# Side-chain substitutions in a nanobody against propanoyl-CoA C-acyltransferase

The starting design was a nanobody (VHH) with no well-defined position on its target, a propanoyl-CoA C-acyltransferase from Bacillaceae. The target sequence may represent only one domain of that protein.

Target sequence: MAEQSVHNMWQTIEEKLKNNPAPHQNMQGVYEVQLKDETDGVYQLEFDHGEITVYTTKEKEPLCILKMKTAHFNAFLKGELNSTTAFMTGKLKIDGQIGQALKLDQLLKQYDFSDI

Starting nanobody: EVKLVESGGGLVQPGGSLRLSCAASGGSANFITIGWYRQTPGKQRDLVADISVGGGIDYGDSVKGRFTISRDNTKNTVYLQMNSLKPEDTAVYYCARLDLFDHEDEDELYVYWGQGTQVTVSS

Every structure and every shift in binding described here was predicted computationally, and none was checked by experiment. Each mutant was built on the running best and compared with it. Residues are numbered sequentially along each chain, without an antibody numbering scheme.

## D50T/L98V

The double mutant D50T/L98V underperformed the starting design in silico. It removed a negative charge from the binder's CDR2 and shortened a leucine in CDR3. Neither design could be placed reliably on the target, so contacts could not explain the difference. The starting design remained the running best.

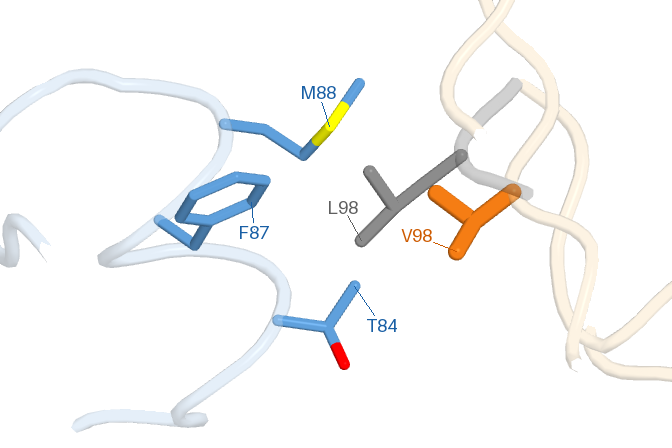
L98V near target Thr84, Phe87 and Met88, with the old side chain in gray, the new one in orange and target residues in blue. Throughout, dashed lines are the polar contacts of just the one model drawn; a bond that most other predictions lack is treated as absent in the text.

## E104G/E108K

E104G/E108K was predicted to improve binding and became the running best. The nanobody now had a defined pose, in which its Lys108 grazed target Ile98 and its Gly104 made no lasting contact. Such sparse contacts hardly explained the gain. Removing two negative charges from CDR3 and adding a positive one may have helped, as may the flexibility of glycine.

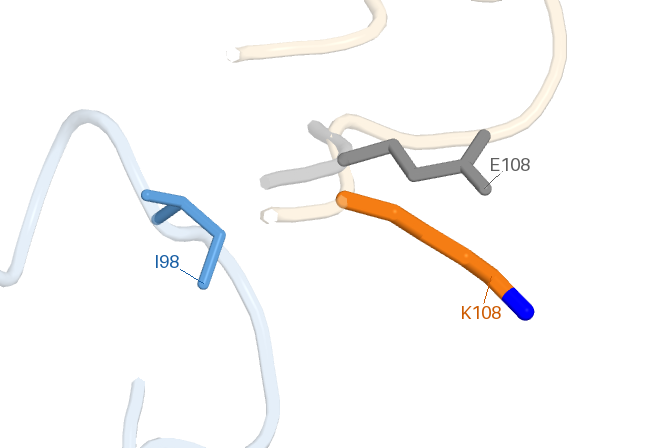
E108K beside target Ile98.

## R97P/V111T

The predicted effect of R97P/V111T was strongly negative, and the pair was dropped. In the binder's CDR3, Val111 had rested against target Phe87 and Met88, while Arg97 had just reached Met88. The mutant had no dependable pose. Proline could have distorted the base of the loop, and threonine would have brought a hydroxyl to a nonpolar surface, but their effects could not be separated.

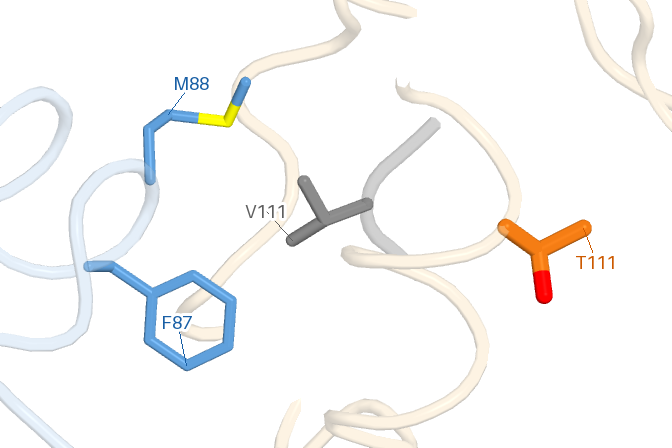
V111T laid onto the earlier design's pose, with target Phe87 and Met88.

## T33Q

On its own, T33Q was predicted to impair binding. Thr33, in the binder's CDR1, had packed against target Thr84, and with glutamine the nanobody's placement became uncertain. A longer side chain ending in a polar amide may have suited this spot poorly, since burying an amide is costly without hydrogen-bond partners. The running best was unchanged.

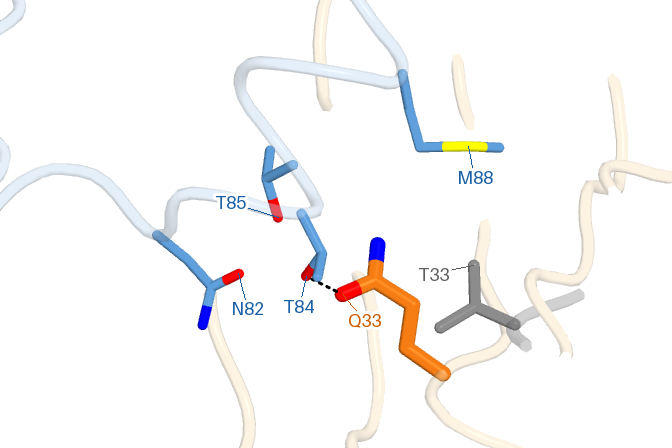
T33Q among target Asn82, Thr84, Thr85 and Met88.

## L98V

L98V, this time without a partner substitution, underperformed in silico and was discarded. Binder Leu98 had lain against target Phe87 and Met88, two hydrophobic residues on a helix, whereas the mutant lacked a clear pose. Valine is also hydrophobic, but it is shorter and branches closer to the backbone, so reach or shape probably mattered here.

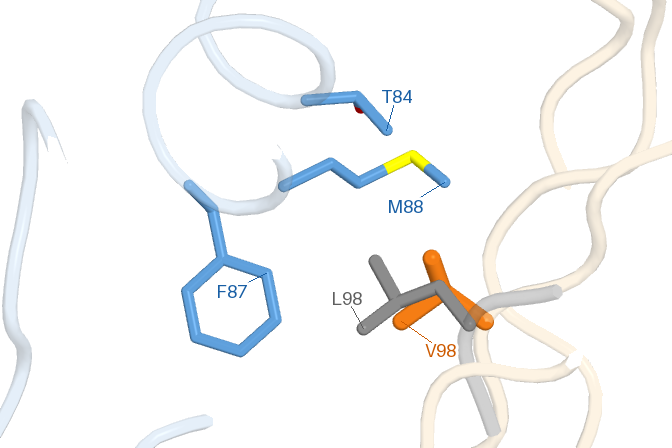
L98V facing target Thr84, Phe87 and Met88.

## R97F/L109Q

R97F/L109Q was predicted to destabilize the complex severely and was not kept. Binder Leu109 had bridged target Phe87 and Ile98, while binder Arg97 had only brushed target Met88. No reliable pose remained. Placing polar glutamine against two hydrophobic side chains was a plausible cause, although exchanging arginine for an aromatic ring could also have disturbed CDR3.

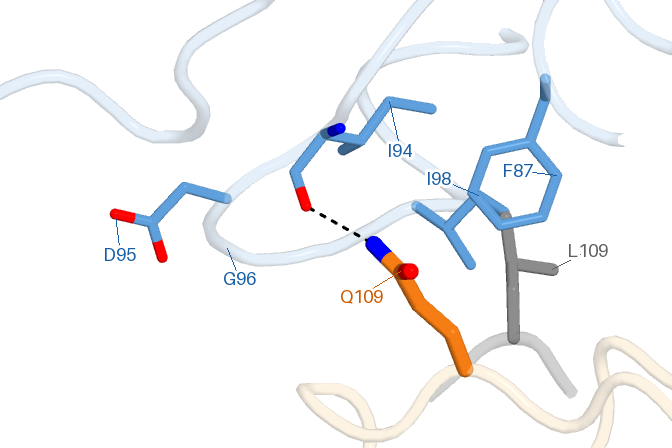
L109Q with target Phe87, Ile94, Asp95, Gly96 and Ile98.

## R97S/L98N

The mutant R97S/L98N underperformed by a wide margin in silico, leaving the running best in place. It could not be positioned with confidence. Asparagine is close to leucine in size but polar, so it would be expected to replace binder Leu98 poorly against target Phe87 and Met88. The simultaneous loss of binder Arg97 may have contributed.

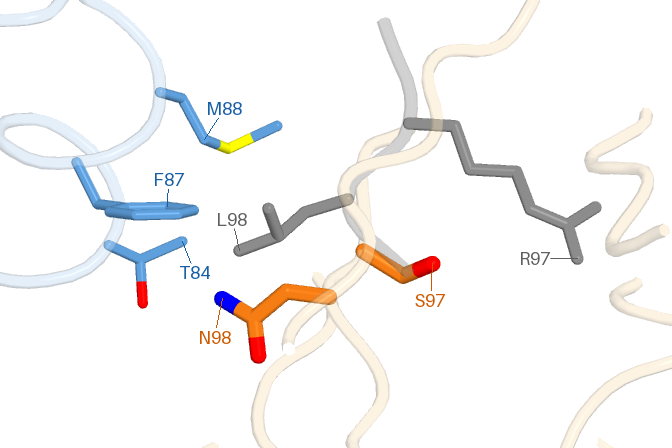
R97S/L98N near target Thr84, Phe87 and Met88.

## L98Y/L100I

For L98Y/L100I, the predicted effect was large and negative, and neither substitution was retained. Binder Leu98 had packed against target Phe87 and Met88, and binder Leu100 had lightly touched target Ile98. The mutant had no settled orientation. Tyrosine may have been too bulky, or isoleucine's branching may have altered the loop.

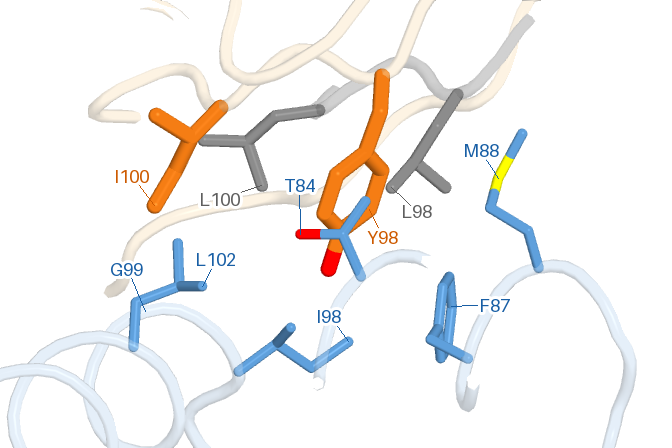
L98Y/L100I with target Thr84, Phe87, Met88, Ile98, Gly99 and Leu102.

## D58N/L109F

Together, D58N/L109F were predicted to impair binding and were set aside. Binder Asp58, in CDR2, had made a marginal contact with target Asn82, and binder Leu109 had sat against target Phe87 and Ile98. The pose again became uncertain. Phenylalanine preserved hydrophobicity but may have fitted less well than leucine, and neutralizing the aspartate could also have carried a cost.

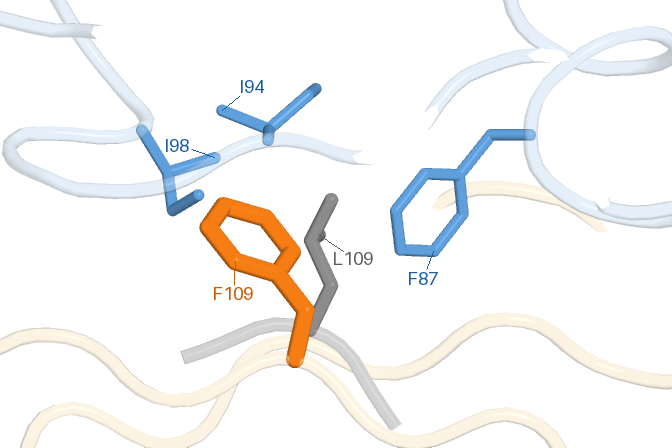
L109F laid onto the earlier design's pose, with target Phe87, Ile94 and Ile98.

## D107E

The single substitution D107E was predicted to stabilize the complex and was carried forward. In the binder's CDR3, Asp107 had scarcely reached target Ile98 and Gly99. Glu107 hydrogen-bonded to the backbone of both and packed against Ile98. Because the charge was unchanged, the extra methylene probably supplied the reach that the carboxylate needed. Elsewhere, binder framework residue Tyr37 gained a hydrogen bond to target Thr85.

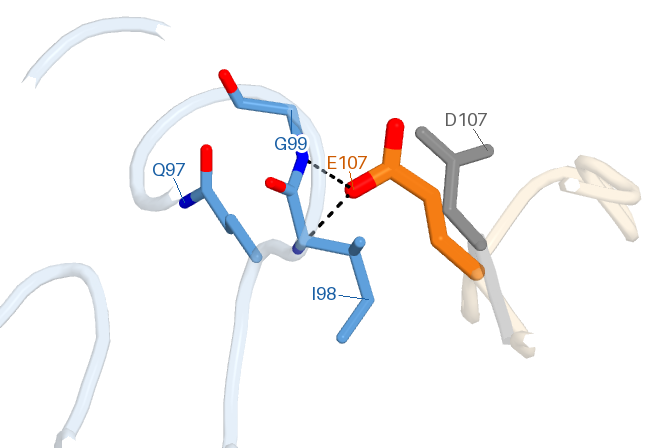
D107E beside target Gln97, Ile98 and Gly99.

## D58R

D58R underperformed the new running best in silico and was rejected. In that design, binder Asp58 formed a hydrogen bond with target Asn82, whereas arginine merely packed against it. The bond between binder Tyr37 and target Thr85 also disappeared. A short hydrogen-bond acceptor appeared to suit this polar site better than a long, positively charged side chain.

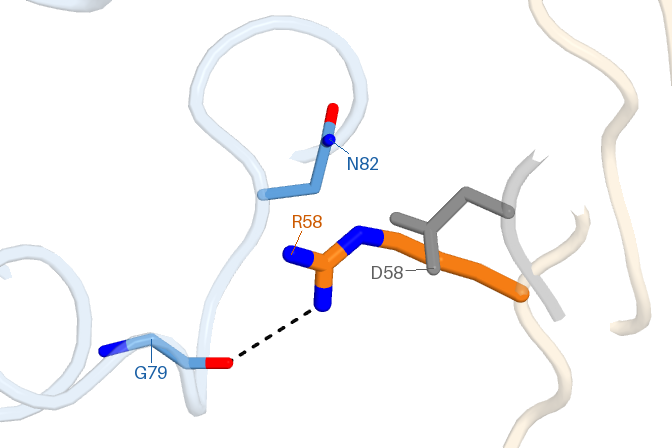
D58R near target Gly79 and Asn82.

## T33M/V111G

With T33M/V111G, the predicted effect was positive, and both substitutions joined the running best. Binder Met33 kept threonine's contact with target Thr84 and extended to Met88. Binder Gly111 gave up valine's packing against target Phe87 and Met88, retaining only a faint touch on the latter. Meanwhile, binder Asp50 gained a hydrogen bond to target Asn82, and binder Tyr37 lost its packing against target Met88 and Thr89.

Methionine offered length without glutamine's polar tip, which may explain their different outcomes at position 33. Glycine could also have let the interface settle differently, so the credit belonged to the pair.

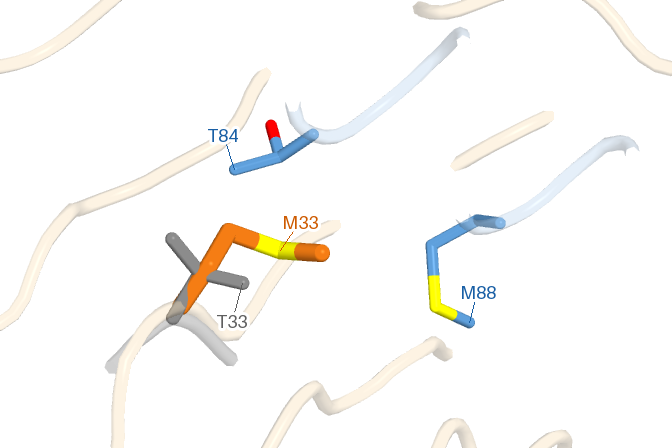
T33M with target Thr84 and Met88.

## L100F/Y110V

L100F/Y110V outperformed the running best in silico and replaced it. Binder Leu100 had by then been packing against target Ile98, and Phe100 covered both Ile98 and Leu102. Binder Glu107 also gained packing against target Gln97. Neither tyrosine nor valine at binder position 110 contacted the target consistently. The ring's broader hydrophobic coverage was a likely explanation, though an indirect contribution from Val110 remained possible.

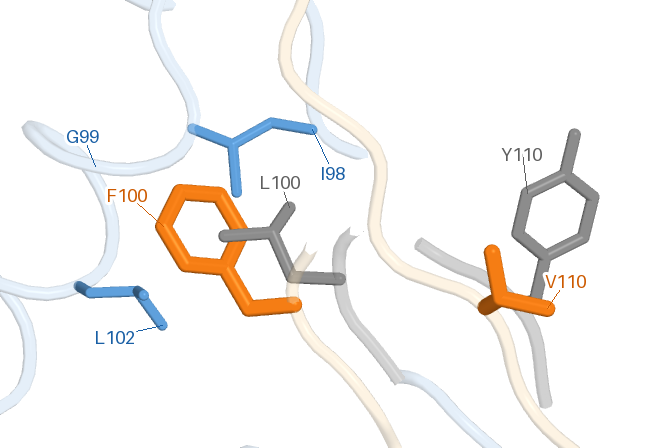
L100F/Y110V with target Ile98, Gly99 and Leu102.

## M33F

M33F was predicted to destabilize the complex, so methionine stayed. Binder Phe33 still packed against target Thr84 but lost the contact with target Met88. Hydrophobicity alone seemed insufficient: a flexible methionine could presumably bend to meet both residues where a rigid ring could not.

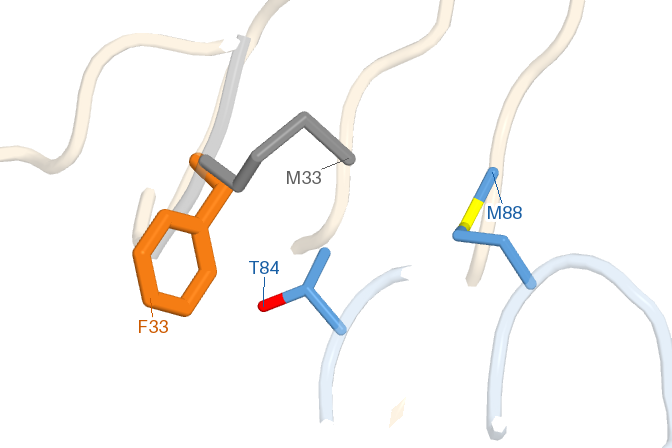
M33F beside target Thr84 and Met88.

## I32W

The CDR1 substitution I32W was predicted to impair binding greatly and was not adopted. Binder Ile32 had only skimmed target Thr84 and Leu102, while tryptophan packed against target Leu102 and Gln106. These closer contacts did not explain the loss. The large indole may have strained CDR1 or crowded neighboring binder residues.

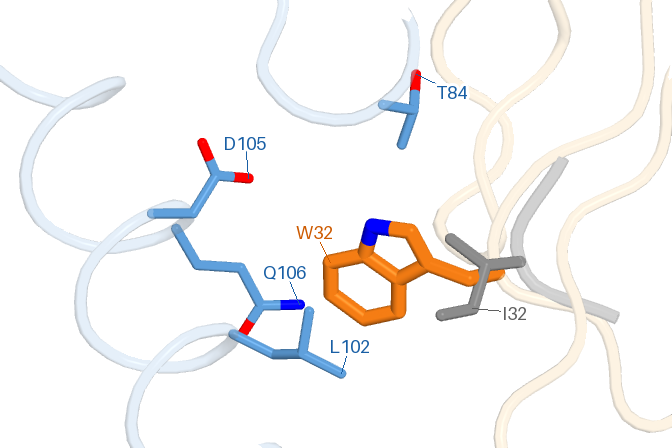
I32W among target Thr84, Leu102, Asp105 and Gln106.

## L98I

L98I underperformed markedly in silico, and leucine was retained. Binder Leu98 had nestled against target Thr84, Phe87 and Met88, but with isoleucine no convincing pose emerged. The two residues are isomers, which pointed to shape as the cause. Like valine, isoleucine branches at the beta carbon, and this may have compromised either the packing or the loop's conformation.

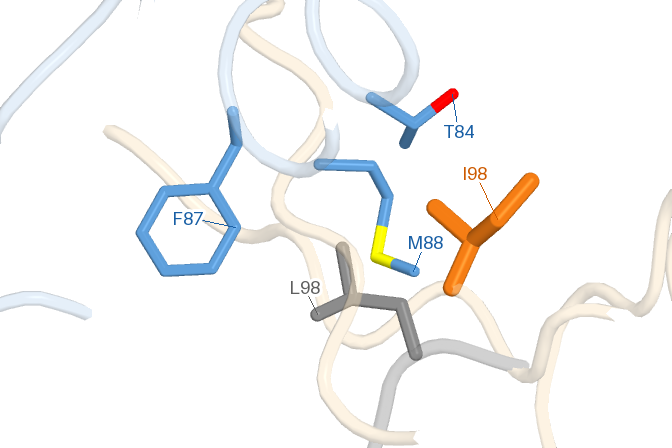
L98I laid onto the earlier design's pose, with target Thr84, Phe87 and Met88.

## T33M/L100F/E104G/D107E/E108K/Y110V/V111G

The best design overall carried these seven substitutions. It far outperformed the starting nanobody in silico, and its interface was predicted with confidence.

Final nanobody: EVKLVESGGGLVQPGGSLRLSCAASGGSANFIMIGWYRQTPGKQRDLVADISVGGGIDYGDSVKGRFTISRDNTKNTVYLQMNSLKPEDTAVYYCARLDFFDHGDEEKLVGYWGQGTQVTVSS

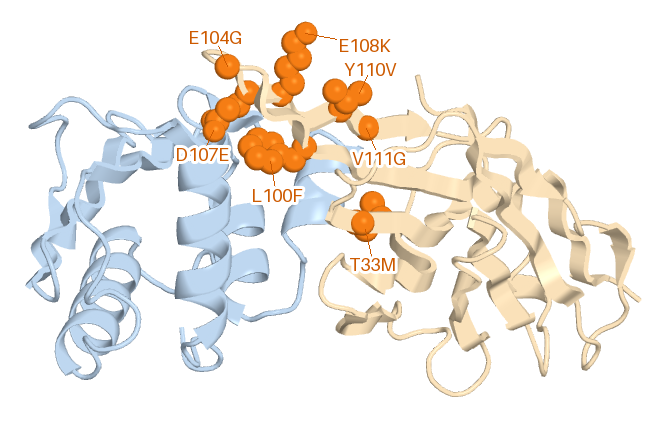
The whole final complex, with the target in pale blue, the binder in pale orange and side chains that differ from the start as orange spheres.

## What the predictions favored

The predictions favored hydrophobic coverage of two helical patches on the target, one formed by Thr84, Phe87 and Met88 and the other by Ile98 and Leu102. On the binder, Leu98 and a flexible Met33 covered the first, helped by framework Trp113 against target Met88. Binder Phe100 spread its ring over the second, and binder Leu109 linked the two. Single substitutions supported leucine at 98 and methionine over phenylalanine at 33, whereas the preferences at 100 and 109 rested on paired changes.

Around this core, the modelled interface used hydrogen-bonding groups of suitable length. Binder Glu107 reached the target backbone at Ile98 and Gly99, and binder Asp50 and Asp58 both engaged target Asn82. Framework Tyr37 and Gln44 bonded to target Thr85 and Lys91, respectively, although neither was varied. Replacing the glutamates at binder positions 104 and 108 was favored as a pair.

The predictions argued against beta-branched residues at binder position 98, glutamine or phenylalanine at 33, arginine at 58 and tryptophan at 32. Every mutant that replaced binder Arg97 also fared much worse, though each carried a second substitution. Overall, the favored binder met the target's hydrophobic patches with closely fitting nonpolar side chains and placed carboxylates where they could reach a hydrogen-bond partner.